The target was a bacterial protein of the histidine phosphatase family, possibly a single domain of a larger chain. Its site combined helices, loops and a strand, presenting both hydrophobic side chains and polar groups to the binder, a nanobody. All structures and outcomes here came from computational prediction, and none was confirmed by experiment.

Target sequence: MLTYKIHILRHGLTQANLEGRYIGRSDPPLCEQGRAQIRELVAECEYPSVQHVYTSPLLRARQTAEMIYPSQEQEAVDKLRELDFGDFEGRTAAQLEHDEAFRAWIAAPPSARTPNGESGTDLLGRAVEALAYIFAQMMEQRMTDVAVVTHGTLIMNLLAAMGLPQRGLLRWNTQPGAGYTLLLTPQMWMRDRKFEVYGQIPFRCM

Starting nanobody: QVQLVESGGGLVQAEGSLRLSCLVSGDINPFYEMGWYRQAPGKQREFVARINFGGGITYADSVRGRFTISKDNSKKTLYLQMGSLQPEDTAVYYCRLVGSRSYWGQGTQVTVSS

Residues are numbered sequentially along each chain, with no antibody numbering scheme. Every mutation was made in the nanobody and judged against the running best, initially the starting design.

Trial 1 changed N to Q at position 29 in CDR1 and I to E at position 51 in CDR2, and predicted affinity decreased sharply. N29 had rested against target I106, while I51 had no consistent target contact. The variant could not be placed reliably, so its new contacts were unknown. Position 51 often faces into the nanobody fold, where a charge would be costly, but either mutation could have been responsible.

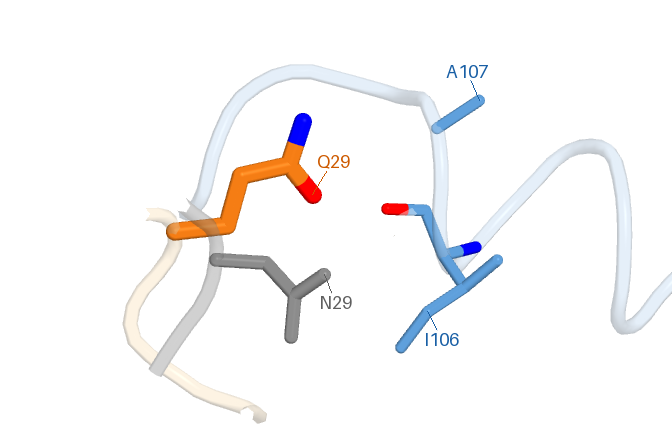
N to Q at position 29 near target I106 and A107, with the old side chain in gray, the new one in orange and target residues in blue. Here and below, any dashes link polar atoms that lie close in one sampled model; the discussion ignores those that don't recur across predictions.

Trial 2, F to Y at position 53 with G to L at position 56, both in CDR2, was predicted to diminish binding. F53 had leaned on target Y22, and G56 had grazed target N17 and L18. With no dependable model of the complex, it was unclear whether the added hydroxyl or the bulky leucine was less welcome.

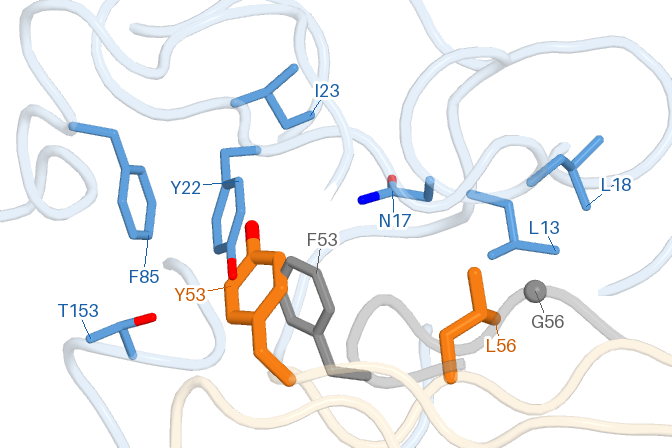
F to Y at position 53 and G to L at position 56, with target residues including N17, L18 and Y22.

In trial 3, N to I at position 52 and F to V at position 53 made the modelled interaction much weaker. N52 had hydrogen bonded to the backbone of target N17 and L18, which an isoleucine side chain cannot do, and valine offers target Y22 less surface than an aromatic ring. Both losses were plausible causes, although the variant's position on the target was uncertain.

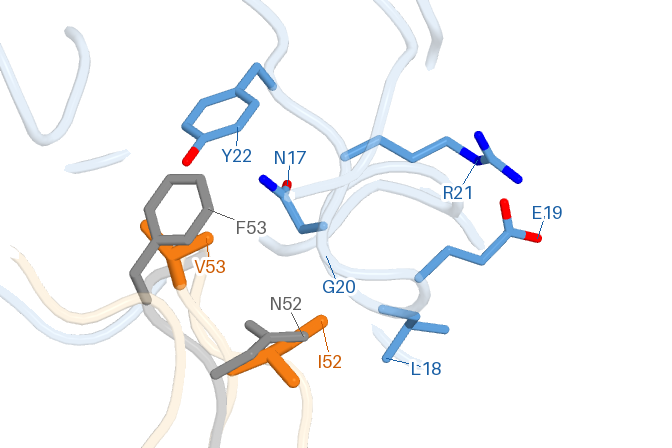
N to I at position 52 and F to V at position 53, laid onto the earlier pose beside target N17, L18 and Y22.

Trial 4 paired F to Y at position 53 with G to L at position 54 and was expected to reduce affinity greatly. Beside the contact of F53 with target Y22, the backbone of G54 had hydrogen bonded to target R10. No trustworthy arrangement emerged. Leucine may have crowded that close approach, though the tyrosine could also have contributed.

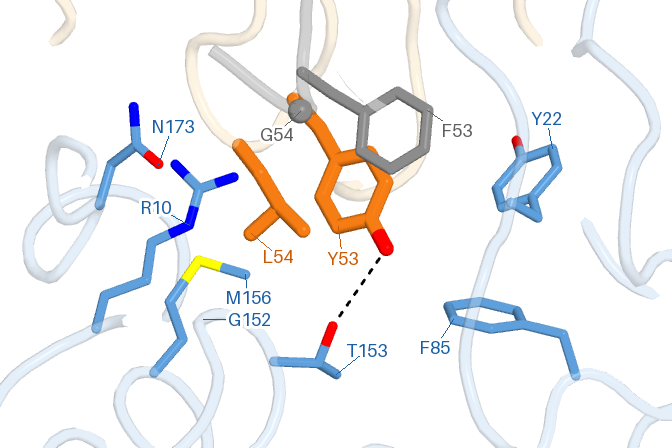
F to Y at position 53 and G to L at position 54, with target residues including R10, Y22 and N173.

Trial 5 made P to S at position 30 in CDR1 and I to L at position 51, and predicted affinity fell steeply. P30 had sat against target M156, whereas I51 lacked a regular partner on the target. Serine gives up both the nonpolar ring and the rigidity of proline, which might explain why the binding geometry became uncertain, but the two mutations were not separated.

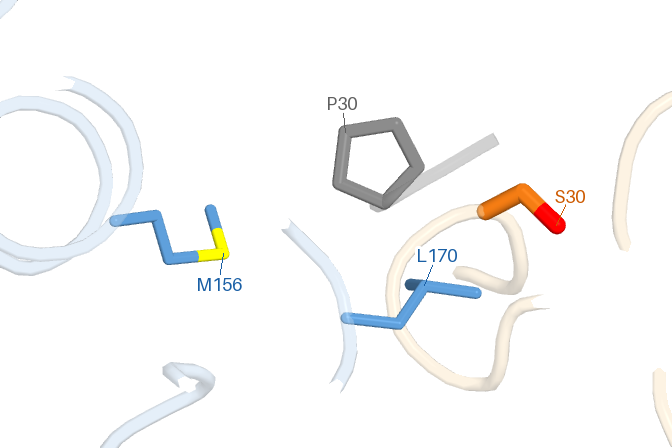
P to S at position 30, laid onto the earlier pose near target M156 and L170.

Trial 6 changed only G to D at position 54, and the modelled interaction became far weaker. Although the glycine backbone had bonded to the positively charged target R10, adding a negative charge yielded no credible complex. Perhaps the space was too tight for a carboxylate to fit and find partners. A nearby opposite charge does not guarantee a salt bridge.

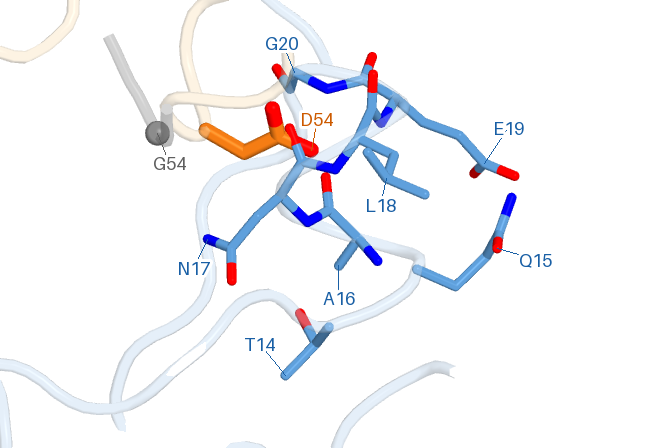
G to D at position 54, laid onto the earlier pose beside target residues T14 to G20.

For trial 7, P to W at position 30 and G to E at position 55 in CDR2 were together expected to reduce affinity. P30 had met target M156, and G55 had brushed target R10 and L13. The new side chains could not be located with confidence. Tryptophan may have overfilled the proline's space, or glutamate may have brought an unsatisfied charge.

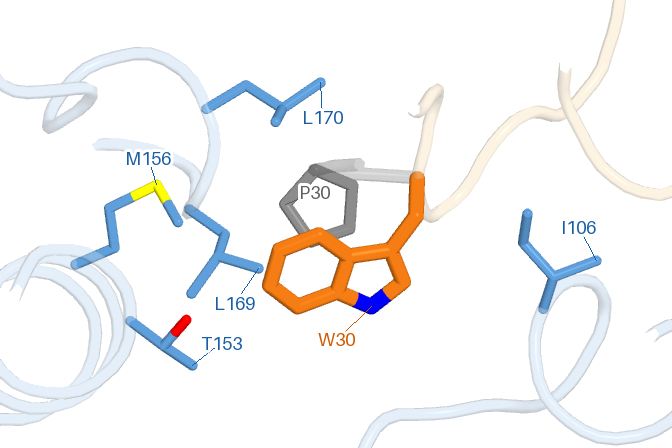
P to W at position 30, with target residues including I106, M156 and L170.

Trial 8, P to L at position 30 with G to R at position 55, was predicted to diminish binding severely. The same original contacts were at stake, and again the model did not settle on an arrangement. Leucine is nonpolar but lacks proline's backbone constraint, while arginine might be repelled by target R10. Either could account for the result.

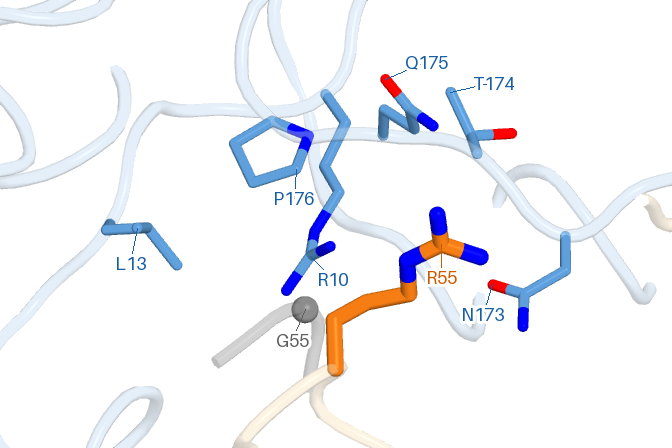
G to R at position 55, with target R10, L13 and N173 to P176.

In trial 9, I to V at position 28 in CDR1 and N to D at position 29 brought a large decrease in predicted affinity. I28 had lain against target L170, and N29 against target I106. The variant's contacts could not be established, but shortening one side chain and charging the other may have suited these hydrophobic partners poorly.

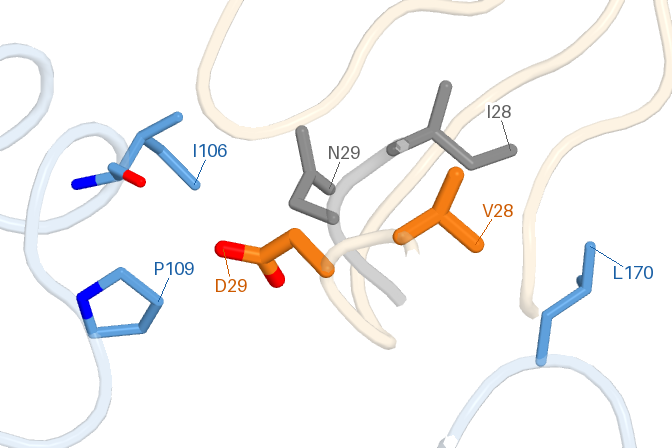
I to V at position 28 and N to D at position 29, with target I106, P109 and L170.

Trial 10 combined I to L at position 51 with G to N at position 56, and the modelled interaction weakened markedly. I51 had made no lasting target contact, and G56 had only skimmed target N17 and L18, so the contacts did not explain why the placement became unreliable. An altered CDR2 shape was one possibility. The starting design remained the running best.

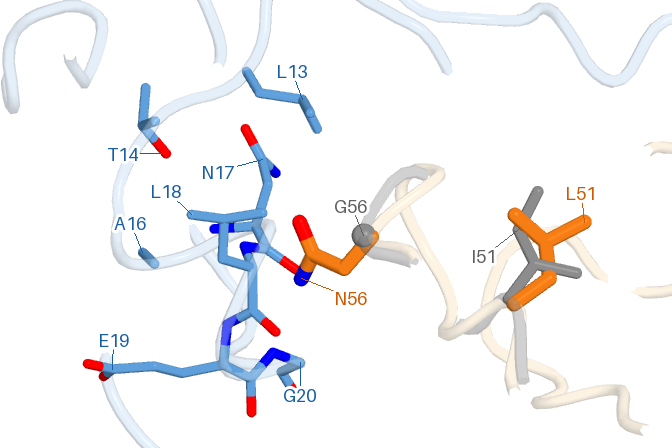
I to L at position 51 and G to N at position 56, laid onto the earlier pose near target L13, N17 and L18.

Trial 11 changed Y to F at position 32 in CDR1 and G to L at position 99 in CDR3, and predicted affinity increased. F32 kept the tyrosine's contact with target L170, while L99 lightly touched target I106, where glycine had had no stable contact. In the nanobody framework, S74 gained packing against target R171, and K76 against target L170. Removing a hydroxyl and adding a leucine plausibly suited the hydrophobic surface, though neither could be credited alone. Both were carried forward in the new running best.

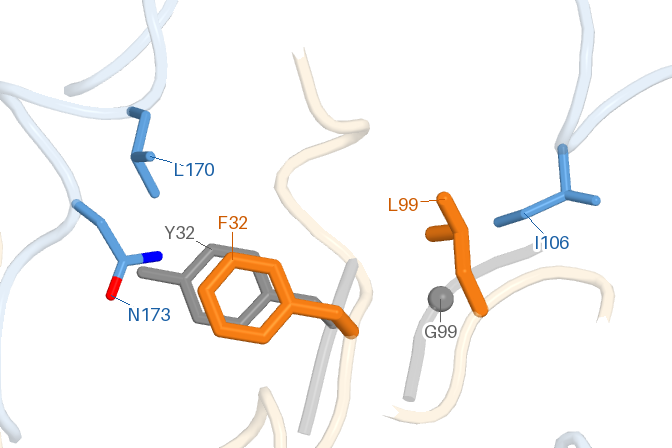
Y to F at position 32 and G to L at position 99, with target I106, L170 and N173.

Trial 12, G to W at position 55, was predicted to boost binding greatly. Glycine had made only glancing contact with target R10, L13 and P176. Tryptophan spread across the target loop of N173, T174, Q175 and P176 and hydrogen bonded to N173. Its broad ring, which also carries a hydrogen bond donor, apparently more than compensated for a lost bond between framework K71 and target N173. This single mutation joined the running best.

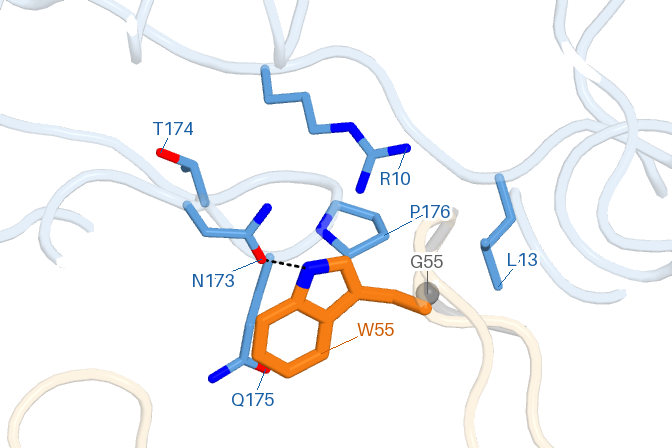
G to W at position 55, with target R10, L13 and the loop from N173 to P176.

Trial 13 changed F to T at position 31 in CDR1, and predicted affinity dropped drastically. F31 had nestled among target Y22, F85 and W105, and the threonine variant had no well-defined placement. A small polar side chain probably could not fill this aromatic pocket. As the only mutation, it pointed directly to the importance of F31.

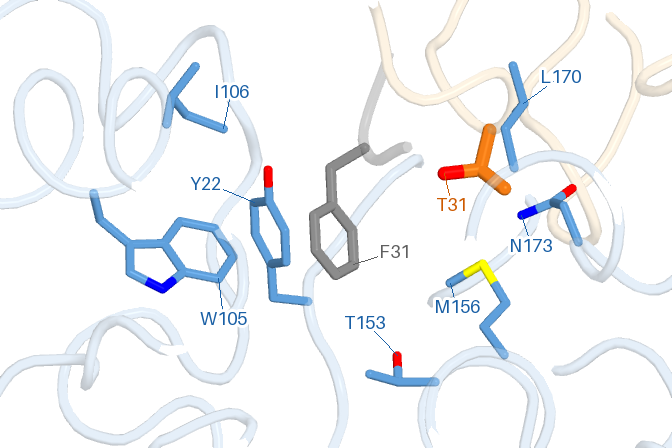
F to T at position 31, laid onto the earlier pose with target residues including Y22, W105 and T153.

In trial 14, F to L at both positions 31 and 53 was expected to reduce affinity substantially. F31 had occupied the aromatic pocket, and F53 had contacted target G20 and Y22. Leucine preserved hydrophobicity, yet the modelled complex was unreliable. This suggested that a flat ring mattered at one or both positions.

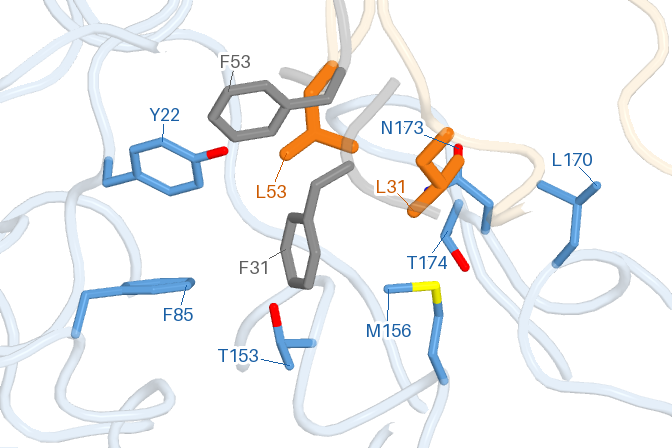
F to L at positions 31 and 53, laid onto the earlier pose with target residues including Y22, F85 and M156.

Trial 15 made G to S at position 54 and W to N at position 55, leaving predicted affinity essentially unchanged. S54 retained the backbone bond to target R10 and added packing and a hydrogen bond with target N17. N55 covered less of the target loop, resting only on Q175, but bonded to N173 and the T174 backbone. Framework N73 also gained a bond to the backbone of target L170. The added polar contacts may have offset the lost ring surface, and the running best was retained.

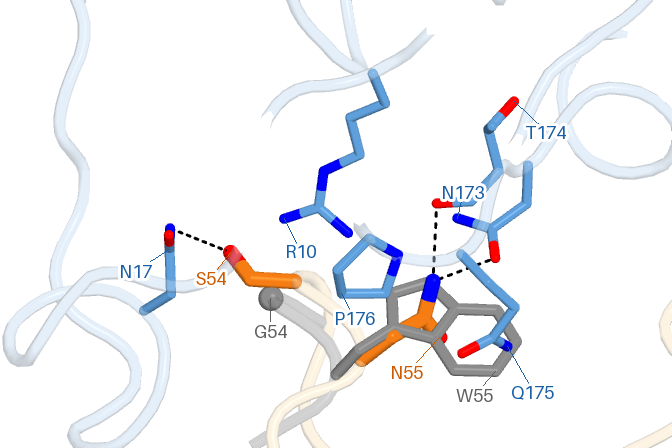
G to S at position 54 and W to N at position 55, with target R10, N17 and N173 to P176.

Trial 16 paired G to S at position 54 with T to K at position 58 in CDR2, and the modelled interaction grew stronger. S54 kept its backbone bond to target R10 and settled against target N17, while neither threonine nor lysine at 58 consistently reached the target. Nanobody R50 gained a hydrogen bond to the backbone of target L18, and both K71 and the F53 backbone gained bonds to target N173. Nanobody N52 and F53 lost their packing with target G20. A small shift of CDR2 may have been responsible, but neither mutation was isolated. Both were carried forward.

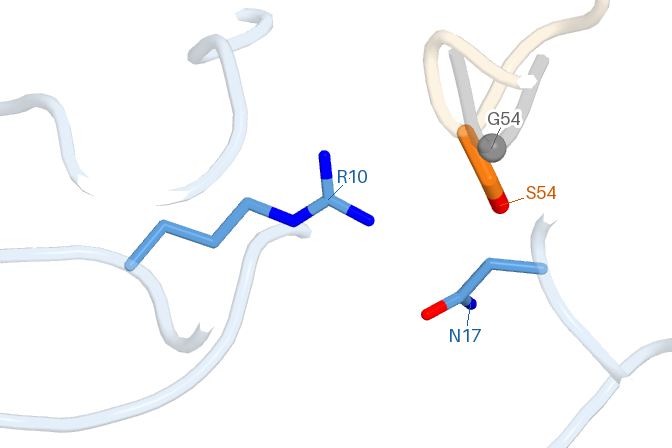
G to S at position 54, with target R10 and N17.

The design from trial 16 was the best overall, carrying F32, S54, W55, K58 and L99. Its interface was modelled with confidence, and its predicted affinity was far above that of the start.

Final nanobody: QVQLVESGGGLVQAEGSLRLSCLVSGDINPFFEMGWYRQAPGKQREFVARINFSWGIKYADSVRGRFTISKDNSKKTLYLQMGSLQPEDTAVYYCRLVLSRSYWGQGTQVTVSS

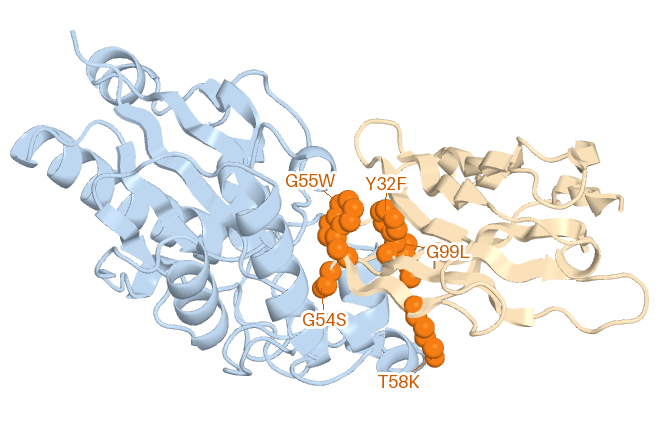
The whole final complex, with the target in pale blue, the nanobody in pale orange and side chains that differ from the start as orange spheres.

Against this target, the predictions favored aromatic rings at nanobody position 31, among target Y22, F85 and W105, and at position 53, beside target Y22. Tryptophan at 55, covering target N173 to P176, gave the clearest gain, although asparagine performed comparably when paired with S54. The favored design also set nonpolar I28 and F32 against target L170, P30 against M156, and L99 against I106. Its polar contacts included bonds from R50 and N52 to the target backbone around L18, and from K71 and N73 to target N173. Position 54 suited a small residue, glycine or serine, with its backbone bonded to target R10.

The predictions most directly disfavored threonine at 31 and aspartate at 54. Variants that altered I28, N29, P30, I51, N52, F53 or G56 all had weaker predicted binding too, but those mutations came in pairs, so the case for preserving each residue was less certain.